Mutating a minibinder against leucyl/phenylalanyl-tRNA--protein transferase

The target is bacterial leucyl/phenylalanyl-tRNA--protein transferase.

Target sequence: MLDGQFNEPLILWGYAHGIFPMGDPETGRIDWYSPDPRAIIELNKFHLSRTLRSTLRTGKFHVTLNQSFEKVIRACSDRASTWITERIIECFCQLHQIGYGHSVEVWKGTELAGGLYGVAIGGAFFGESMFHFKPDASKVALAGLVQQLRQQDFELLDIQYVTAHLIRFGACEIPREEYLHRLSLAIQKSCRFLRPGQQSVDFTSSDTV

Starting binder sequence: MSLEEFVEFYRVLRELYYEAKARGAEDPWKEALEEARRRGLVPENDPGVDFFVEFFSRHGDDYLDYV

Computed backbone of the complex, before any changes:
Amino acid sequence: MLDGQFNEPLILWGYAHGIFPMGDPETGRIDWYSPDPRAIIELNKFHLSRTLRSTLRTGKFHVTLNQSFEKVIRACSDRASTWITERIIECFCQLHQIGYGHSVEVWKGTELAGGLYGVAIGGAFFGESMFHFKPDASKVALAGLVQQLRQQDFELLDIQYVTAHLIRFGACEIPREEYLHRLSLAIQKSCRFLRPGQQSVDFTSSDTV
Amino acid sequence: MSLEEFVEFYRVLRELYYEAKARGAEDPWKEALEEARRRGLVPENDPGVDFFVEFFSRHGDDYLDYV
């Protein structure tokens, strides 16, 4: 019997219906949330400061996609988010293996400098958490994500809750009813997170930058 | 569809799948989904449910025995 068990089908059903899981690391309990209002980033209104755009163009960091998902989610658990339990890590690594979980890695040389992970269903991306080890690296990860989502014709970037660091990139809140309507449209698209053979994000094309 | 409705849908779909498999159906998923639709268990015009039905068409065997 699958009742009460946290698993990949339940997670995907949740996202497709506008609910998401968060864990309590002390109790191991996983609860489901559907906030009103809901936070998103409008892909066409994403904002980068002039300084960050300059950083992206200098090549100080390079950005890869789906190269180190488990390292990214574990770094998020250790540095950014206590709601990411071991069970959540296990399930989301499986979602990655079957093609729904995705990561953005930010490198400085050979060192992982920052990153983020999330889930993609159709034209919706659910941004889960991000981290940085080097200044600006999580901002670079977010810029890489938005550029990738725009290039791949995504419709919706969900961030669940507004946070102080996301406001300056154009994060906003919309009513839950509006979010659910936009979600229903977005998941009907046949988007892919990556182009065939793609491993990295190229900021020299200037789609977002 | 509520979480409670989803759990019941999933349970019934699993039963229909194993019944079709036991009958030697060539495509047990197709038969189970057709029966669920005939019973009115699959809501129309719900893209989230449509996504989940497609998910099971691709991955169902990996997850129906997951208990």

Every structure here is computed, and every binding outcome is inferred from those structures rather than measured.

Variant 1. Tyrosine in place of Phe6 and leucine in place of Phe52 give a large predicted gain over the starting binder. Both positions keep their target partners: Leu10 and Trp13 for position 6 in helix 1, Pro9 and Trp13 for position 52 in helix 3. Binder Leu3 also picks up target Met1. The added hydroxyl, the smaller leucine or both may improve the fit. This variant becomes the reference, the best design so far, on which new mutations are made and judged.

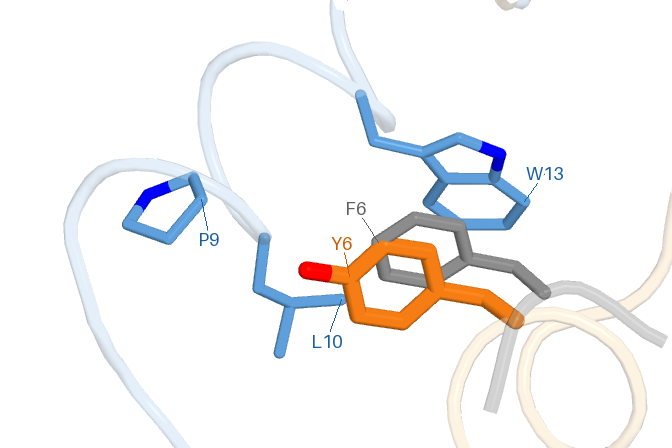
Tyrosine (orange) in place of binder Phe6 (gray), with target Pro9, Leu10 and Trp13 (blue). Throughout, dashed lines are the polar contacts of just the one model drawn; the description keeps to bonds found in a majority of the models.

Variant 2. Leucine in place of Met1 is predicted to be severely damaging. The methionine at the binder's amino terminus rests against target Trp13, whereas the leucine variant cannot be placed reliably on the target. A shorter, branched side chain may reach the indole ring less easily. Met1 stays.

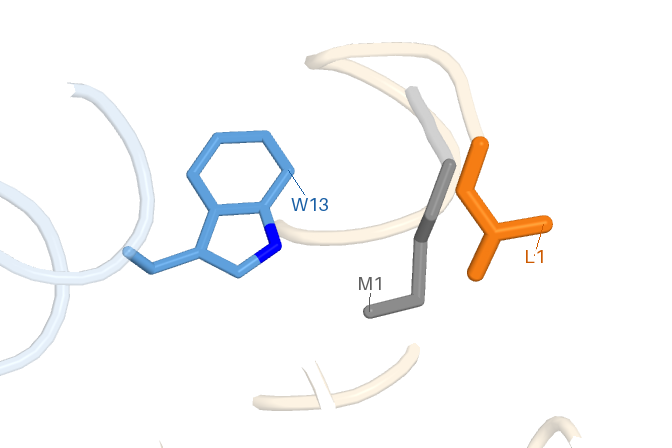
Leucine in place of binder Met1, with target Trp13.

Variant 3. With leucine in place of His59, the binder greatly underperforms in silico. In the reference, this helix 3 histidine lies against target Ile98; after mutation, the binding arrangement is uncertain. Leucine would seem a natural partner for isoleucine, so the contact does not explain the loss. His59 is kept.

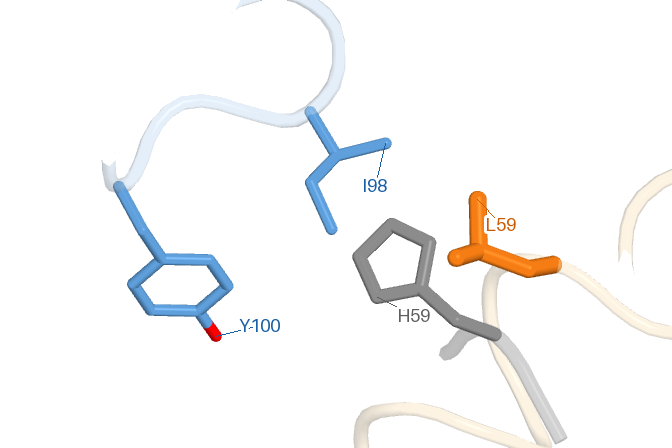
Leucine in place of binder His59, with target Ile98 and Tyr100.

Variant 4. Glutamate in place of Tyr6 brings a large predicted loss. The tyrosine ring covers target Leu10 and Trp13, and no dependable complex is modelled with glutamate. Burying a carboxylate against these nonpolar side chains would probably cost hydration while returning little packing. The reference stands.

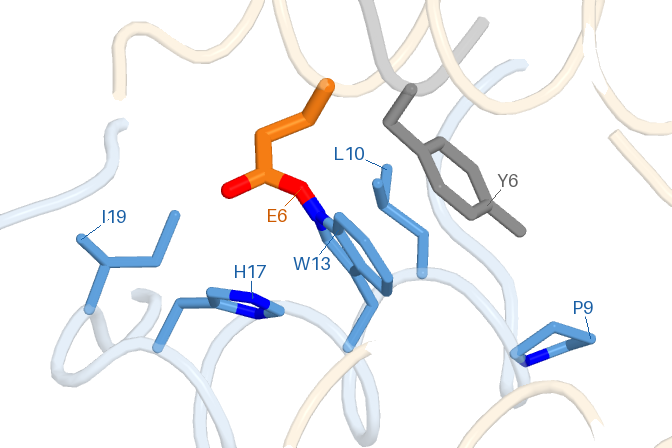
Glutamate in place of binder Tyr6, with target Pro9, Leu10 and Trp13.

Variant 5. Glutamate in place of Tyr6, alanine in place of Gly48 and histidine in place of Tyr63 together underperform badly in silico. In the reference, Gly48 of helix 3 grazes target Ala16, His17 and Ile187, while loop residue Tyr63 hydrogen-bonds to target Glu8 and lies against Glu8 and Pro9. The variant has no trustworthy placement and is dropped. Since Glu6 alone causes a large loss, little can be inferred about its companions.

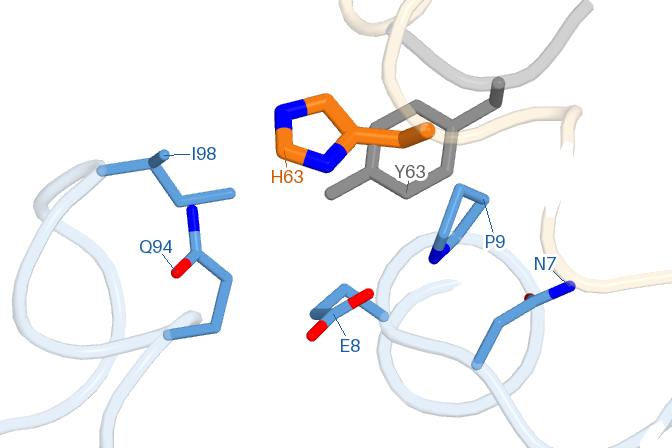
Histidine in place of binder Tyr63, with target Glu8, Pro9 and Ile98.

Variant 6. A large predicted loss follows from methionine in place of Phe51. From helix 3, the phenylalanine nestles among target Leu12, Tyr100 and Ile121; with methionine, the docking is unresolved. Hydrophobicity alone seems insufficient for this patch, which may need a broad, rigid ring. Phe51 remains.

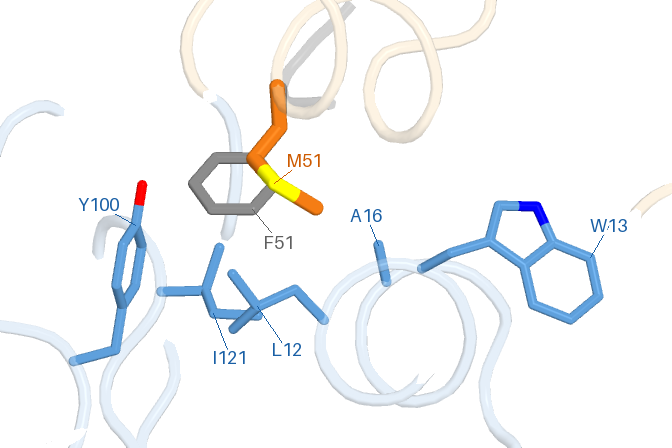
Methionine in place of binder Phe51, with target Leu12, Tyr100 and Ile121.

Variant 7. Leucine in place of Phe56 is predicted to be advantageous. Either side chain reaches target Pro9 from helix 3, though in the variant binder Leu3 loses its contact with target Trp13. The smaller residue may sit more comfortably beside the proline, but the contacts offer no clear cause. Leu56 joins the reference.

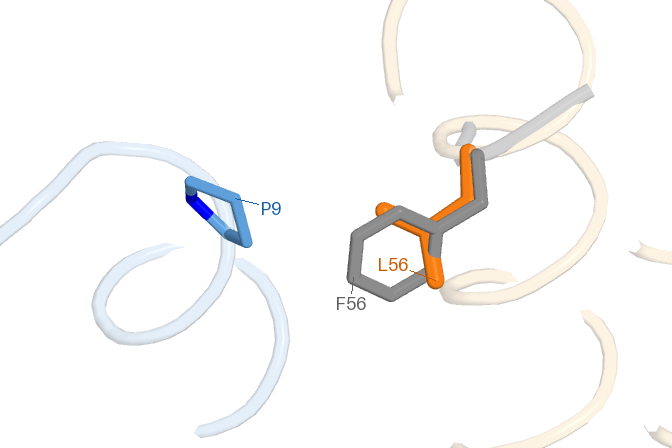
Leucine in place of binder Phe56, with target Pro9.

Variant 8. Asparagine in place of Ser2, lysine in place of Phe51 and methionine in place of Tyr66 produce a predicted loss. Loop position 2 only brushes target Trp13, before and after. Lys51 keeps target Ile121 but trades Leu12 and Tyr100 for packing and a backbone hydrogen bond at Ile187. In the binder's tail, Tyr66 rests on target Asn7, while Met66 merely skims Gln5 and Asn7. Lost aromatic packing at either site could be responsible, and none of the mutations is kept.

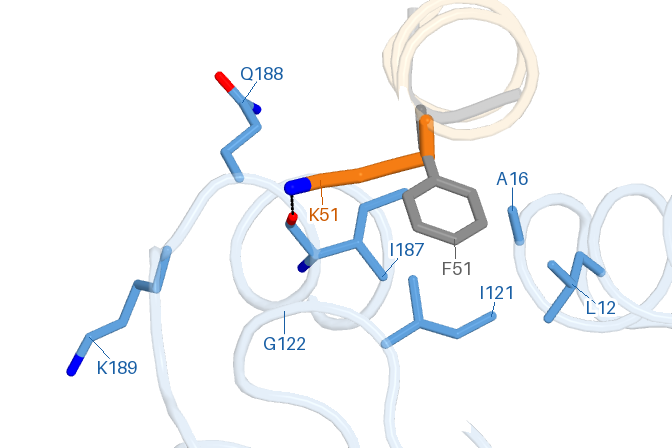
Lysine in place of binder Phe51, with target Leu12, Ile121 and Ile187.

Variant 9. Threonine in place of Tyr6 is predicted to be highly damaging. Threonine still meets target Leu10 and Trp13. Elsewhere, binder Leu3 gains target Trp32 and binder Phe9 gains target Trp13, while binder His59 leaves target Ile98. The new contacts apparently cannot compensate, perhaps because threonine covers much less surface than a ring. Tyr6 is retained.

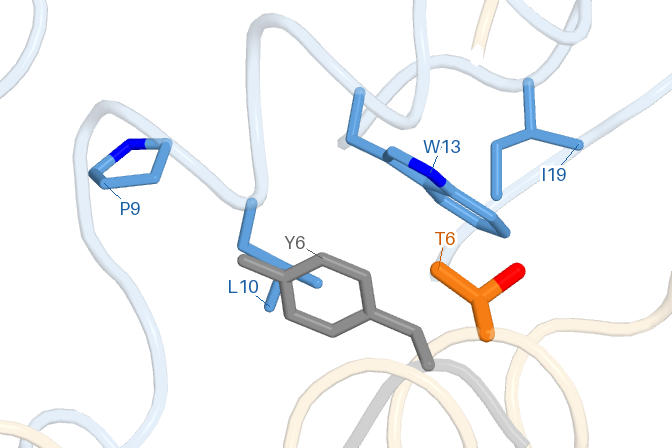
Threonine in place of binder Tyr6, with target Leu10 and Trp13.

Variant 10. Aspartate in place of Pro47 causes a large predicted loss. The proline, early in helix 3, sits against target Ile187 and Gln188. Aspartate finds no consistent partner, and the binder docks differently. A short, charged side chain is plausibly a poor substitute for proline's nonpolar ring here. The reference is unchanged.

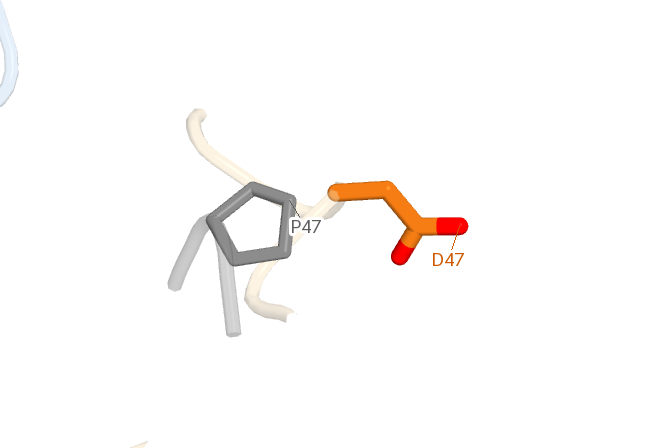
Aspartate in place of binder Pro47, with the old binder superimposed on the new pose and no target residue near enough to draw.

Variant 11. A binder with tyrosine in place of Leu3, lysine in place of Pro47 and phenylalanine in place of Leu52 outperforms the reference in silico. In helix 1, Leu3 touches only target Leu10, whereas the larger Tyr3 also reaches target Met1 and Gln5. Lys47 keeps target Gln188 but releases Ile187, and the restored Phe52 retains target Pro9 and Trp13. Binder Phe9 and Val49 now meet target Trp13, binder Phe51 adds target Ala16, and binder Phe55 loses target Ile98. Broader packing may explain the gain, although no single mutation can be credited. All three are carried forward.

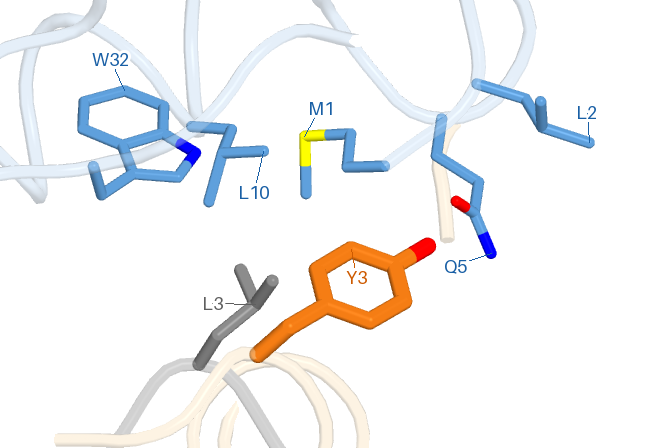
Tyrosine in place of binder Leu3, with target Met1, Gln5 and Leu10.

Variant 12. Tyrosine in place of Met1 yields a predicted gain. By now the binder's methionine makes only glancing contact with target Ile19, while tyrosine lies against target Trp13 and His17. A flat aromatic side chain probably suits these two rings, offering a surface that the leucine of variant 2 lacks. Tyr1 enters the reference.

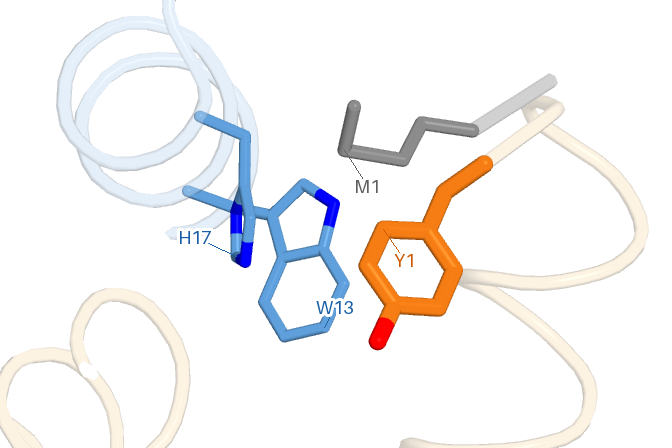
Tyrosine in place of binder Met1, with target Trp13 and His17.

Variant 13. Glutamate in place of Lys47, tyrosine in place of Phe51 and tryptophan in place of Phe55 are predicted to be severely damaging together. In the reference's helix 3, Lys47 meets target Gln188, Phe51 contacts target Leu12, Ala16, Tyr100 and Ile121, and Phe55 covers target Pro9, Leu12 and Tyr100. The variant gives no credible complex and is discarded. The larger aromatics may crowd the patch, and the acid recalls variant 10, but these effects cannot be separated.

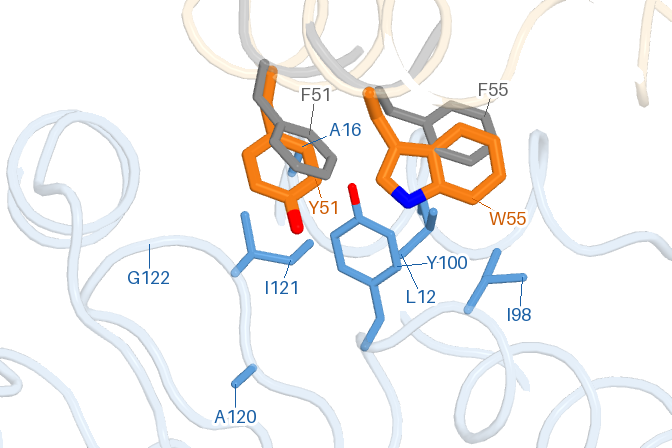
Tyrosine in place of binder Phe51 and tryptophan in place of Phe55, overlaid on the reference pose, with target Leu12, Ile98, Tyr100 and Ile121.

Variant 14. Combining valine in place of Tyr1, valine in place of Tyr6 and tyrosine in place of Asp46 leads to a large predicted loss. Both reference tyrosines lean on target Trp13, Tyr6 also hydrogen-bonds to the backbone of target Leu10, and loop residue Asp46 hydrogen-bonds to target His17. With all three replaced, the binder's position is indeterminate, and any of them could contribute. The reference holds.

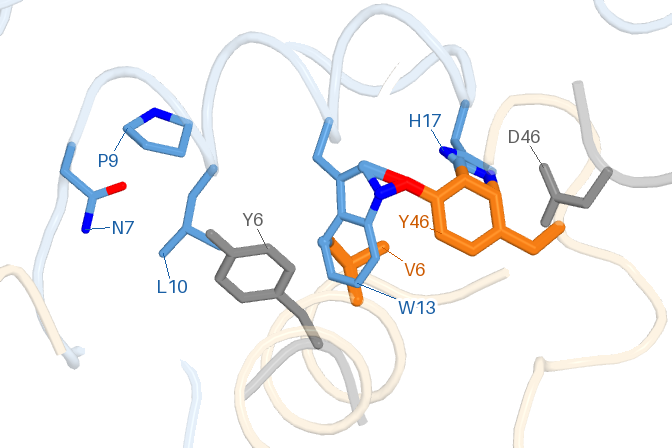
Valine in place of binder Tyr6 and tyrosine in place of Asp46, with target Leu10, Trp13 and His17.

Variant 15. Valine in place of Tyr6, alone, greatly underperforms in silico. Valine still touches target Leu10 and Trp13, but has no hydroxyl to bond to the Leu10 backbone. The backbone hydrogen bond between binder Tyr66 and target Asn7 also disappears. With acidic, small polar and small nonpolar replacements all faring poorly, position 6 appears to need a ring. Tyr6 stays.

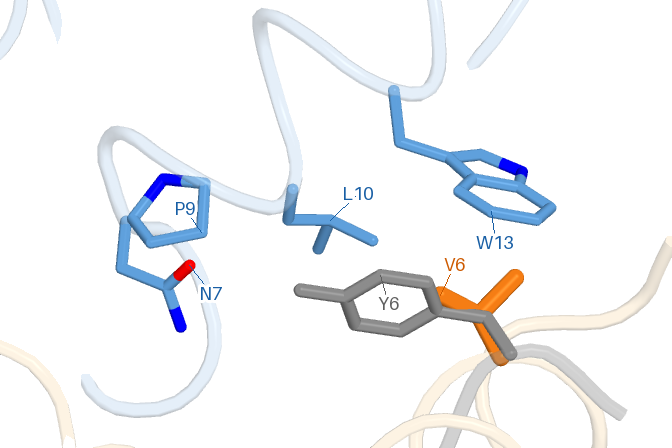
Valine in place of binder Tyr6, with target Asn7, Leu10 and Trp13.

Variant 16. Glutamate in place of Tyr66 incurs a large predicted loss. Tyr66 holds target Asn7 through packing and a backbone hydrogen bond; glutamate scarcely reaches it, although binder Phe55 regains target Ile98. The ring may steady the tail so that the hydrogen bond can form. Tyr66 is kept.

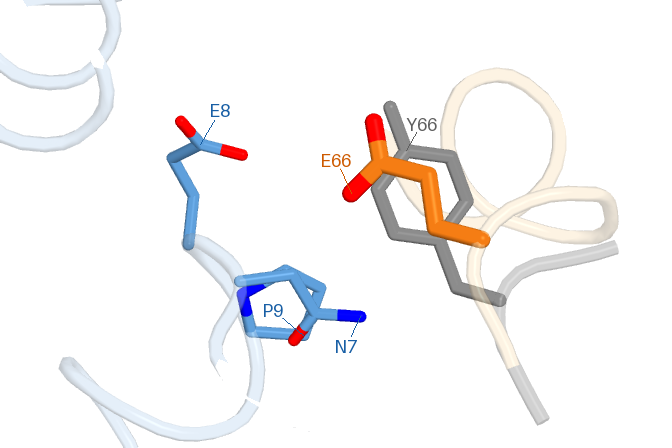
Glutamate in place of binder Tyr66, with target Asn7, Glu8 and Pro9.

Variant 17. Alanine in place of Asp46, with leucine in place of Phe52, is predicted to be highly damaging. Alanine cannot reproduce the hydrogen bond to target His17, leucine removes a ring from target Pro9 and Trp13, and no reliable docking emerges. Because earlier references carry Leu52, suspicion falls on Ala46, though it is never tested alone. Neither mutation is adopted.

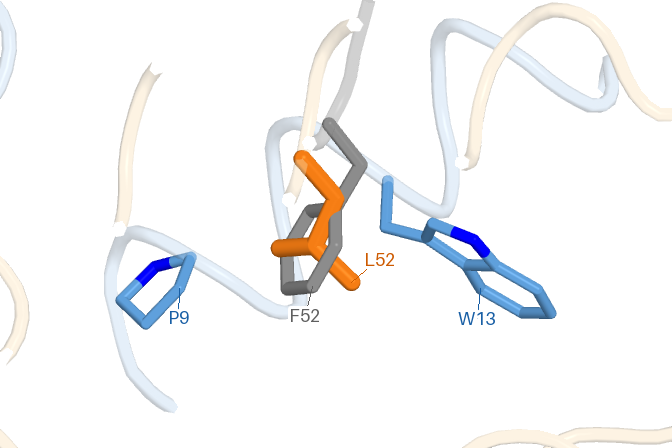
Leucine in place of binder Phe52, with target Pro9 and Trp13.

The best design overall is variant 12, which has a confidently modelled interface and far outperforms the start in silico. It carries Tyr1, Tyr3, Tyr6, Lys47 and Leu56, with the original Phe52 restored.

Final binder sequence: YSYEEYVEFYRVLRELYYEAKARGAEDPWKEALEEARRRGLVPENDKGVDFFVEFLSRHGDDYLDYV

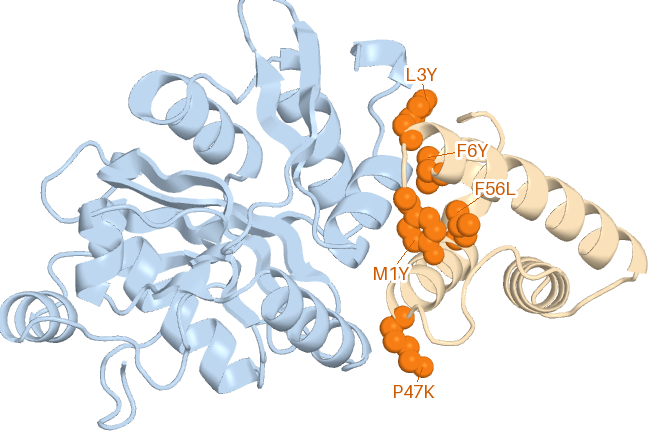
The final complex, with the target pale blue, the binder pale orange and side chains that differ from the start as orange spheres.

The predictions favor a binder that covers the target's Pro9, Leu10, Leu12 and Trp13 with aromatic side chains. Support is clearest for tyrosine at binder position 6 and phenylalanine at 51, which extends to target Tyr100 and Ile121. Tyrosine at 1 and leucine at 56 each bring a predicted gain. Binder Tyr3, Phe52 and Phe55 add to the packing, though their individual worth is untested, and position 52 can also accommodate leucine.

Around this core, the favored design keeps hydrogen bonds from binder Asp46, Tyr63 and Tyr66 to target His17, Glu8 and Asn7, respectively, along with histidine at 59 and lysine or proline at 47. The predictions disfavor acids at binder positions 6, 47 and 66, small residues at 6, flexible chains at 51, and leucine at 1 or 59. A replacement that merely stays hydrophobic, or merely touches the same target residues, can still carry a large predicted loss.